# Mutating an antibody Fv against a Streptomyces DUF5133 protein

A helical arginine, touched by two light-chain loops of the starting antibody, marks this site on a DUF5133 domain-containing protein from Streptomyces. All structures and binding outcomes here are computed, and none is measured.

Target, possibly one domain of the protein: MLTPDPRYLRSLLARYADLRIAQCHGERGLEQRLEDVTYTLCVATGTTRVEDALAKADALLAAPADTASGTGPAPGGAELVA

Starting Fv: VH: DVQLQESGPSLVKPSQTLSLTCSVTGDSITISYWSWIRKFPGNRLEYMGFVSIYGSSFYNPSLKSRISITRDTSKNQYYLDLNSVTTEDTATYYCANGGGKYWGQGTLVTVSA VL: DIVLTQSPATLSVTPGNSVSLSCRASQSVGDNLHWYQQKSHESPRLLIKYASDSVSGIPSRFSGSGSGTDFTLSINSVETEDFGMYFCQQNFITPYTFGGGTKLEIK

In silico complex, binder last:
Amino acid sequence: MLTPDPRYLRSLLARYADLRIAQCHGERGLEQRLEDVTYTLCVATGTTRVEDALAKADALLAAPADTASGTGPAPGGAELVA
Amino acid sequence: DVQLQESGPSLVKPSQTLSLTCSVTGDSITISYWSWIRKFPGNRLEYMGFVSIYGSSFYNPSLKSRISITRDTSKNQYYLDLNSVTTEDTATYYCANGGGKYWGQGTLVTVSA
Amino acid sequence: DIVLTQSPATLSVTPGNSVSLSCRASQSVGDNLHWYQQKSHESPRLLIKYASDSVSGIPSRFSGSGSGTDFTLSINSVETEDFGMYFCQQNFITPYTFGGGTKLEIK
Repeated sequence: MLTPDPRYLRSLLARYADLRIAQCHGERGLEQRLEDVTYTLCVATGTTRVEDALAKADALLAAPADTASGTGPAPGGAELVA
Repeated sequence: DVQLQESGPSLVKPSQTLSLTCSVTGDSITISYWSWIRKFPGNRLEYMGFVSIYGSSFYNPSLKSRISITRDTSKNQYYLDLNSVTTEDTATYYCANGGGKYWGQGTLVTVSA
Repeated sequence: DIVLTQSPATLSVTPGNSVSLSCRASQSVGDNLHWYQQKSHESPRLLIKYASDSVSGIPSRFSGSGSGTDFTLSINSVETEDFGMYFCQQNFITPYTFGGGTKLEIK
């Protein structure tokens, strides 16, 4: 399975979070957009459930990397390579 | 009702670190993305980065490791540190939520000798 | 990085007339394109999200269209409070980027 571009994967996670938070705050009409982002996250991570997609995306973005891919584990606010 | 407020110095000398605070009320900072954006003279906007509820922060590569965005959940605040500033870092700095619905008022930071 | 090119740079209009502002992306962003207004001495104000979705509290005279690379913000019957700067912004891929802006001014 190809590893998705971290810049794209990070953007997907951000959009998922924004949509879920907007929905929790009472915004209506977000169902199709949330379904689309969920589907895309599942495809990008090779999973079938959003919970698994989120967990795998977190793991992929947290992985240690060389100079092109980011910083070491648990950097807490450290810059990641996009 | 979510409100954001920037605070920090309005004048910083070259080579110093610019440090800003965003205070958030009406929502917990642990449940959203929280961003820093700046507007240069001449109306150019730059998305500097964000801190994520799901993991690591993102920083615009244009800032070359000079940037750090951190948070303090007990104070419901998040922070911008920009190291080694030059006059080209003179801008109005905004904090905003990830969806862009809520913005602080903006704070002008001038970098000059 | 995705470059967003806004045109025109300045648009002069008589209140009551309708206008369209353009944003073109250097590569497809799908519908991950958002519009902001910024008046003098104010913070940016989100007008339209995801190319065409309405935002609570925004007058219905604002609407958005487009997908992929070509996007339009339309203002039906411009009012005097609408003058100011308009920016598009993409969140398709990091780093997120803004367009250079369109200044809407009174003719």

Numbering is sequential along each chain. Binder residues are marked VH or VL, and all others are the target's. Each round mutates the template, the best design so far.

## 1. VL F92L

Provided VL F92L is present, the binder's hold is predicted to loosen greatly. In CDR-L3, the phenylalanine packs against Y8 while its backbone hydrogen-bonds to R15. Leucine yields no reliable pose, suggesting that greasiness alone cannot replace the ring.

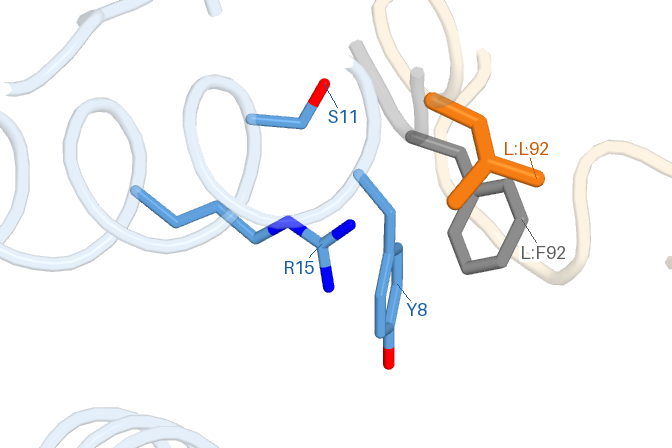
VL F92L beside Y8, S11 and R15, with the old side chain gray, the new one orange and target residues blue. These views use one predicted model apiece and draw its polar contacts as dashes; only those that persist from model to model count as bonds in the text.

## 2. VL D53V

It seems that VL D53V favors predicted binding. This CDR-L2 position gives up a salt bridge and now only grazes R33. The binder shifts, VH Y54 meets Y16, and VL Y50 hydrogen-bonds to D18, gains that may outweigh the lost charge pair. This variant becomes the template.

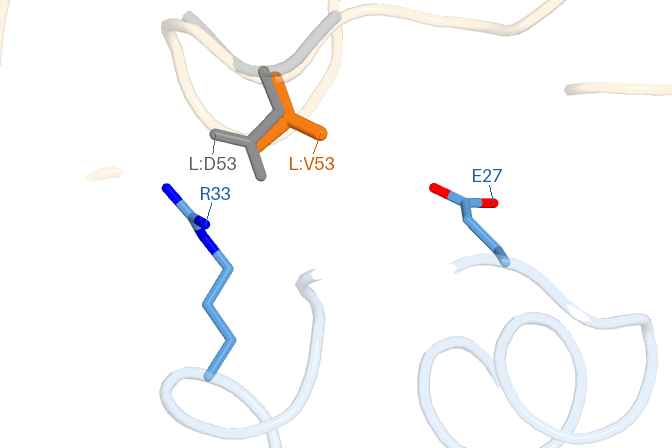
VL D53V with E27 and R33.

## 3. VH Y33W, VH I53V and VL N91K

It is VH Y33W, VH I53V and VL N91K that are evaluated, and the predicted binding is looser. The tryptophan hydrogen-bonds to the A14 backbone but loses tyrosine's packing on D18, and the valine makes no lasting contact. The lysine stops packing against R15, a like charge, although blame cannot be assigned to one mutation.

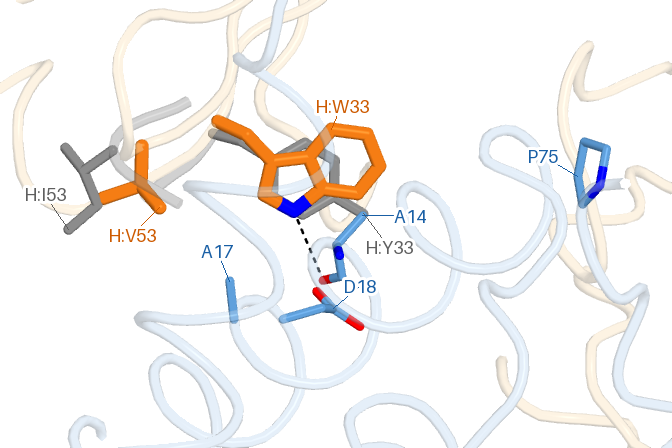
VH Y33W and VH I53V with A14, A17 and D18.

## 4. VL N91L

With VL N91L, the hold is expected to loosen. Leucine keeps the backbone hydrogen bond to R15 but loses asparagine's packing, and the shifted pose costs VH contacts with R10, Y16 and A17. The compact amide probably fits better beside the arginine.

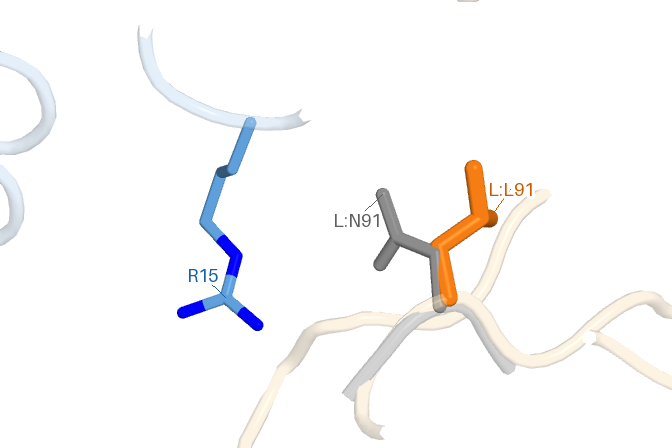
VL N91L with R15.

## 5. VH Y54I, Y59H and G98K

VH Y54I, Y59H and G98K together appear highly unfavorable to predicted binding. In the template, VH Y54 rests on Y16 and A17, VH G98 skims D18, and VH Y59 has no lasting contact. No dependable pose emerges, so the cause is unresolved.

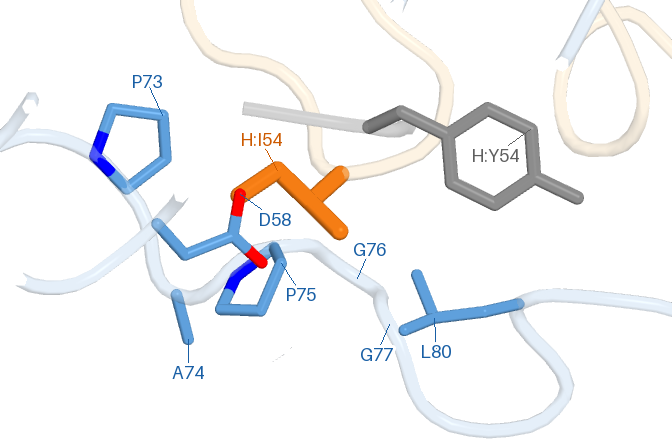
VH Y54I, laid onto the earlier pose, with target D58, P75 and L80.

## 6. VH S56T and VL G30Q, N32D and T94V

This round evaluates VH S56T with VL G30Q, N32D and T94V, and predicts a far looser binder. Template hydrogen bonds join VH S56 to R10, VL N32 to R15, and VL T94 to R7 and S11, while VL G30 makes no steady contact. The variant has no trustworthy pose to show which change matters.

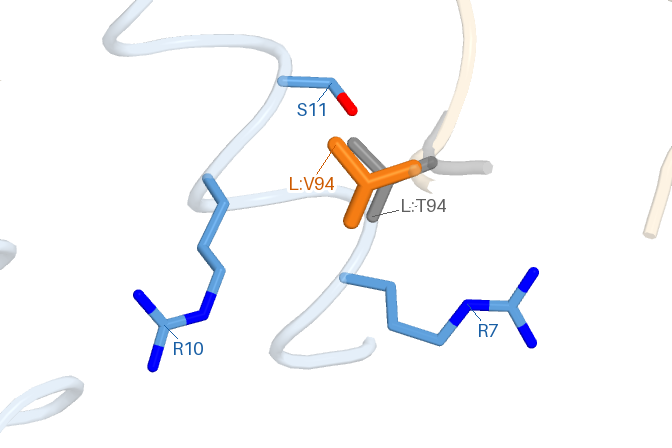
VL T94V with R7, R10 and S11.

## 7. VH Y54F, VH S56R and VL V53Y

Given VH Y54F, VH S56R and VL V53Y, the modelled hold loosens sharply. The phenylalanine moves from Y16 and A17 to target L54 and D58. The arginine forms a salt bridge with target D58, replacing serine's bond to R10, and the new tyrosine packs on R33. These plausible contacts do not explain the decline.

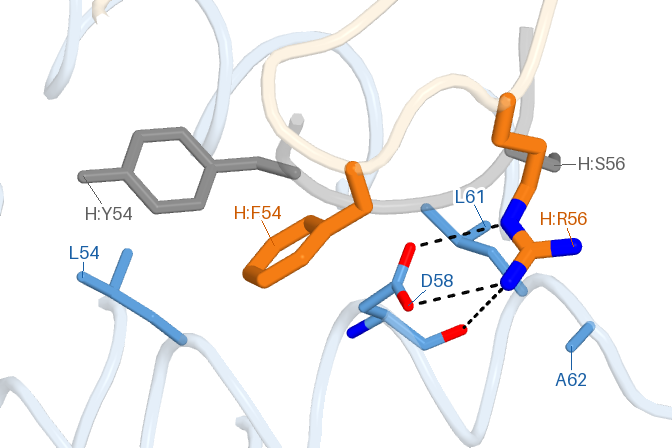
VH Y54F and S56R with target L54, D58 and A62, the old binder laid onto the new pose.

## 8. VH D27Y, VH Y54D and VL Y50W

VH D27Y, VH Y54D and VL Y50W seem strongly unfavorable to computed binding. The new tyrosine trades a hydrogen bond to H25 for packing, and the aspartate lands near target D58, where repulsion is likely. The tryptophan packs on L19, L30 and R33 but loses the hydrogen bonds to D18 and R33.

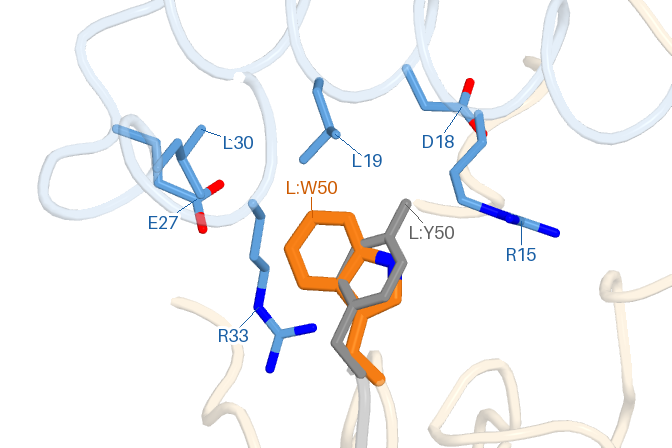
VL Y50W with D18, L19, L30 and R33.

## 9. VH F50Y

It is VH F50Y that is tested, and the binder is predicted to be much looser. Either ring only brushes A14, yet with tyrosine the pose moves and VH contacts with R10, Y16 and A17 disappear. The added hydroxyl may be hard to accommodate in this part of CDR-H2.

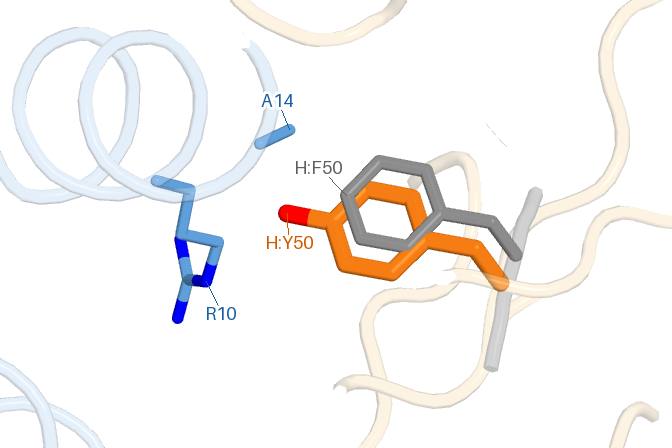
VH F50Y with R10 and A14.

## 10. VL I93G

Provided VL I93G is present, the hold is expected to weaken greatly. Isoleucine lies against R7 and Y8, whereas glycine gives no reliable pose. Removing the side chain probably both forfeits that packing and makes CDR-L3 more flexible.

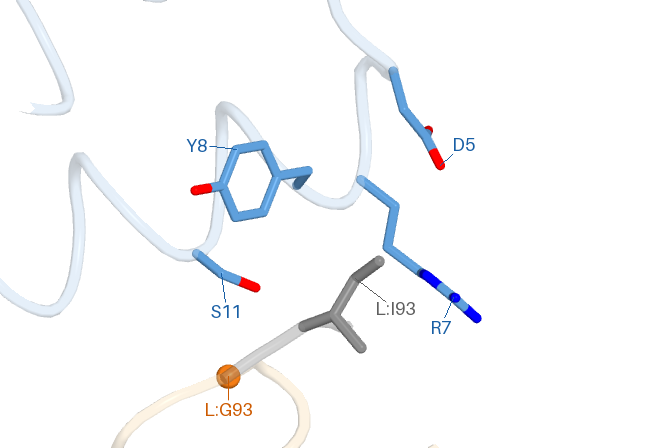
VL I93G with R7 and Y8.

## 11. VH I53K and G99S, VL N91T and Y96F

VH I53K and G99S with VL N91T and Y96F appear very unfavorable to predicted binding, and no convincing pose forms. Three of the original residues touch the target only lightly. VL N91 packs on R15 and is already known to be sensitive, making its replacement a suspect.

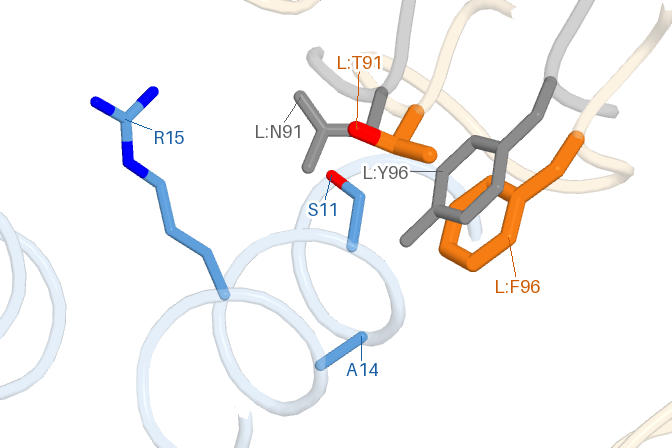
VL Y96F and N91T with S11, A14 and R15.

## 12. VH F58D, VH G99S and VL T94V

The variant under evaluation carries VH F58D, VH G99S and VL T94V, and is predicted to bind more tightly. The aspartate adds a salt bridge to the existing packing on R10, and the serine packs on D18. Valine exchanges a hydrogen bond to the R7 backbone for packing, keeping its backbone bond to S11.

As the pose shifts, VL Y50 and V53 reach L30, while VH contacts with Y16, A17 and H25 lapse. Charge pairing may help, but no mutation is isolated. All three enter the template.

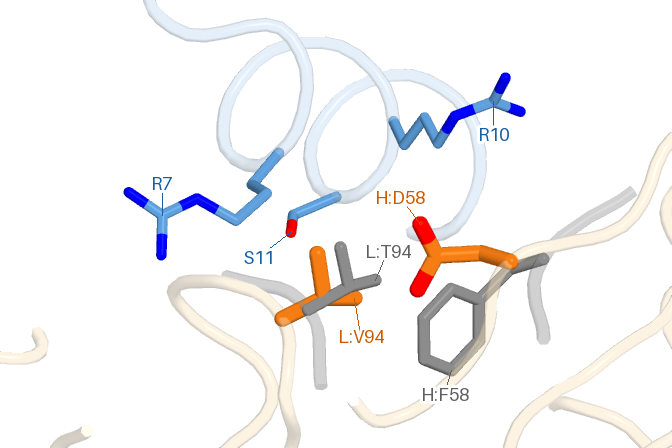
VL T94V and VH F58D with R7, R10 and S11.

## 13. VH Y33F, VL N32S and VL N91G

With VH Y33F, VL N32S and VL N91G, the predicted hold slackens drastically. Both mutated VL positions leave R15, and the VH ring moves from A14 and A17 to T3 and L60. The R10 salt bridge also breaks. Shrinking both asparagines may remove what positions the binder.

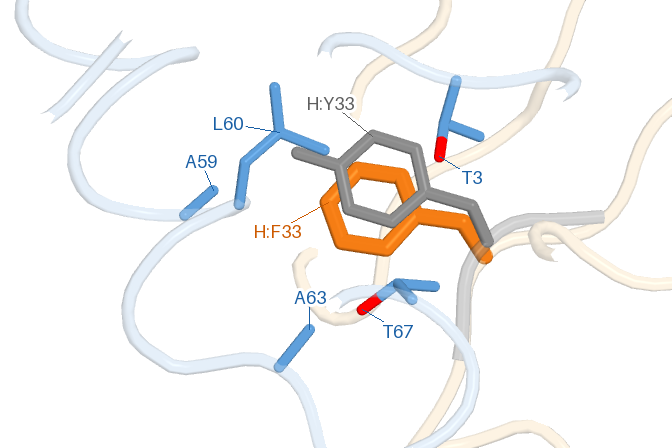
VH Y33F with T3 and L60, the old binder laid onto the new pose.

## 14. VH I31R, S52L and I53K, VL Y96F

It seems that VH I31R, S52L and I53K with VL Y96F favor modelled binding. Leucine packs on L13 and A14, where serine had no lasting contact, and phenylalanine turns a light touch on S11 and A14 into packing. The arginine still only grazes I21, and the lysine makes no steady contact.

VH F50 settles onto A14, while VL F92 leaves Y8. Better nonpolar coverage of the helix may explain the joint gain, and all four mutations join the template.

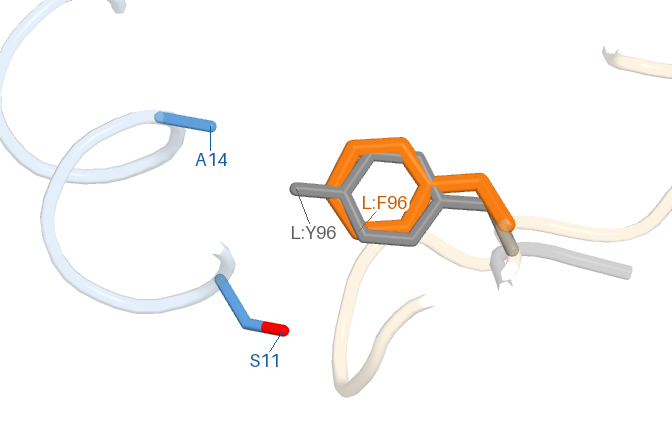
VL Y96F with S11 and A14.

## 15. VH G55L

It is VH G55L that is evaluated, and predicted binding is about as tight as the template's. Leucine reaches L13, L61 and L80, which glycine does not, but VH Y54 loses its packing on target D58. The effects may cancel, and the template is unchanged.

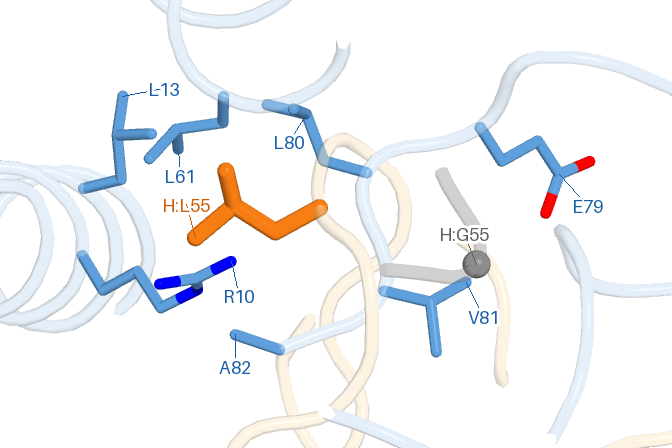
VH G55L with L13, L61 and L80, the old binder laid onto the new pose.

## 16. VH F50L, VH S56M and VL F92I

Provided VH F50L, VH S56M and VL F92I are present, the computed hold loosens greatly. Methionine gains packing on L61 and A62, and isoleucine keeps the backbone bond to R15. However, the leucine loses A14, and packing elsewhere on S11, L13 and R15 disappears. The two lost rings may have supported their neighbors.

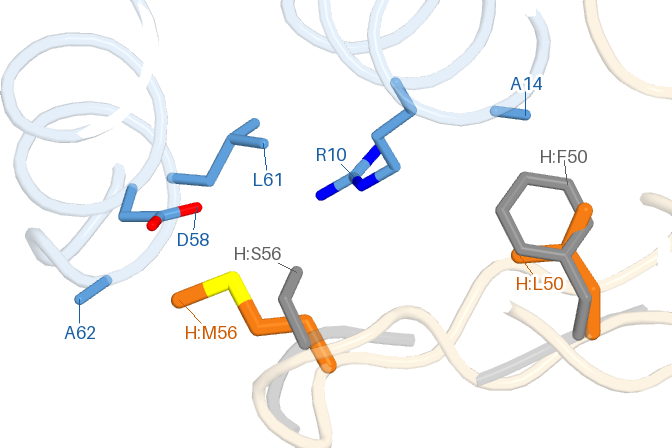
VH S56M and F50L with A14, L61 and A62.

## 17. VH S32R and F50R, VL N91D and F92I

VH S32R and F50R with VL N91D and F92I appear highly unfavorable to predicted binding. They alter a glancing contact with I21, packing on A14 and two positions that bind R15. An aspartate might seem suited to that arginine, but no credible pose forms and individual effects remain unknown.

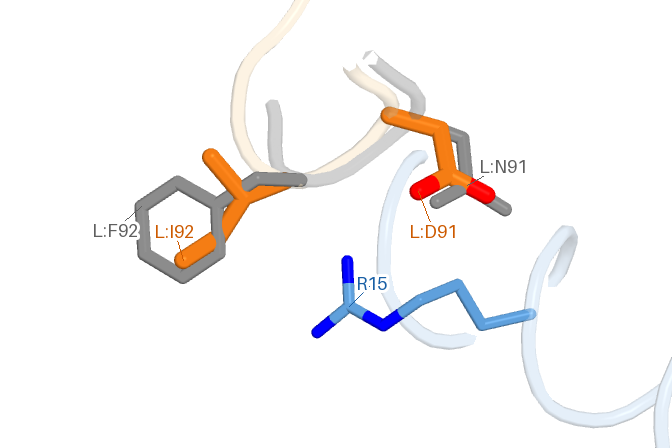
VL N91D and F92I with R15, laid onto the earlier pose.

## The resulting design

The best design comes from round 14 and is predicted to bind far better than the start, with a confidently modelled interface. It carries VH I31R, S52L, I53K, F58D and G99S, and VL D53V, T94V and Y96F.

Final Fv: VH: DVQLQESGPSLVKPSQTLSLTCSVTGDSITRSYWSWIRKFPGNRLEYMGFVLKYGSSDYNPSLKSRISITRDTSKNQYYLDLNSVTTEDTATYYCANGSGKYWGQGTLVTVSA VL: DIVLTQSPATLSVTPGNSVSLSCRASQSVGDNLHWYQQKSHESPRLLIKYASVSVSGIPSRFSGSGSGTDFTLSINSVETEDFGMYFCQQNFIVPFTFGGGTKLEIK

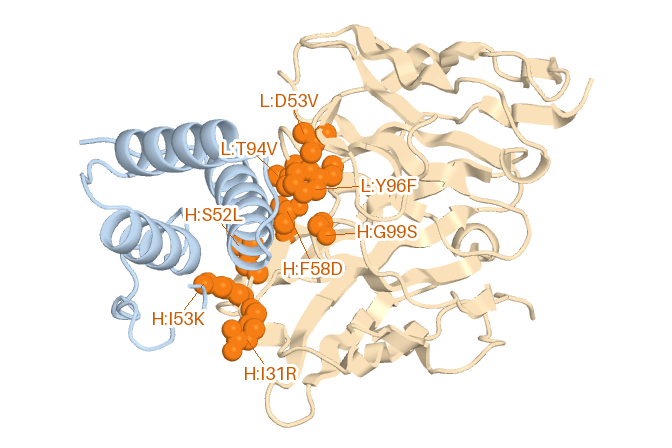
The final complex, with the target pale blue, the binder pale orange and side chains differing from the start as orange spheres.

## What the predictions favor

Around R15, the predictions favor asparagines at VL 32 and 91 and phenylalanine at VL 92, with backbone hydrogen bonds from the latter two. Branched nonpolar side chains at VL 93 and 94 cover Y8 and R7. The patch of S11, L13 and A14 suits VH Y33, F50 and L52 and VL F96.

At the edges, VH D58 meets R10, VL D31 pairs with R33, and VL K49 pairs with E27. VL Y50 combines a hydrogen bond to D18 with packing on L19, L30 and R33, and valine is preferred to aspartate at VL 53.

Single mutations argue against leucine at VL 91 or 92, glycine at VL 93 and tyrosine at VH 50. Preferences drawn from grouped mutations, including avoiding an acid near target D58, are less certain. An extra salt bridge or hydrophobic contact does not by itself ensure tighter predicted binding.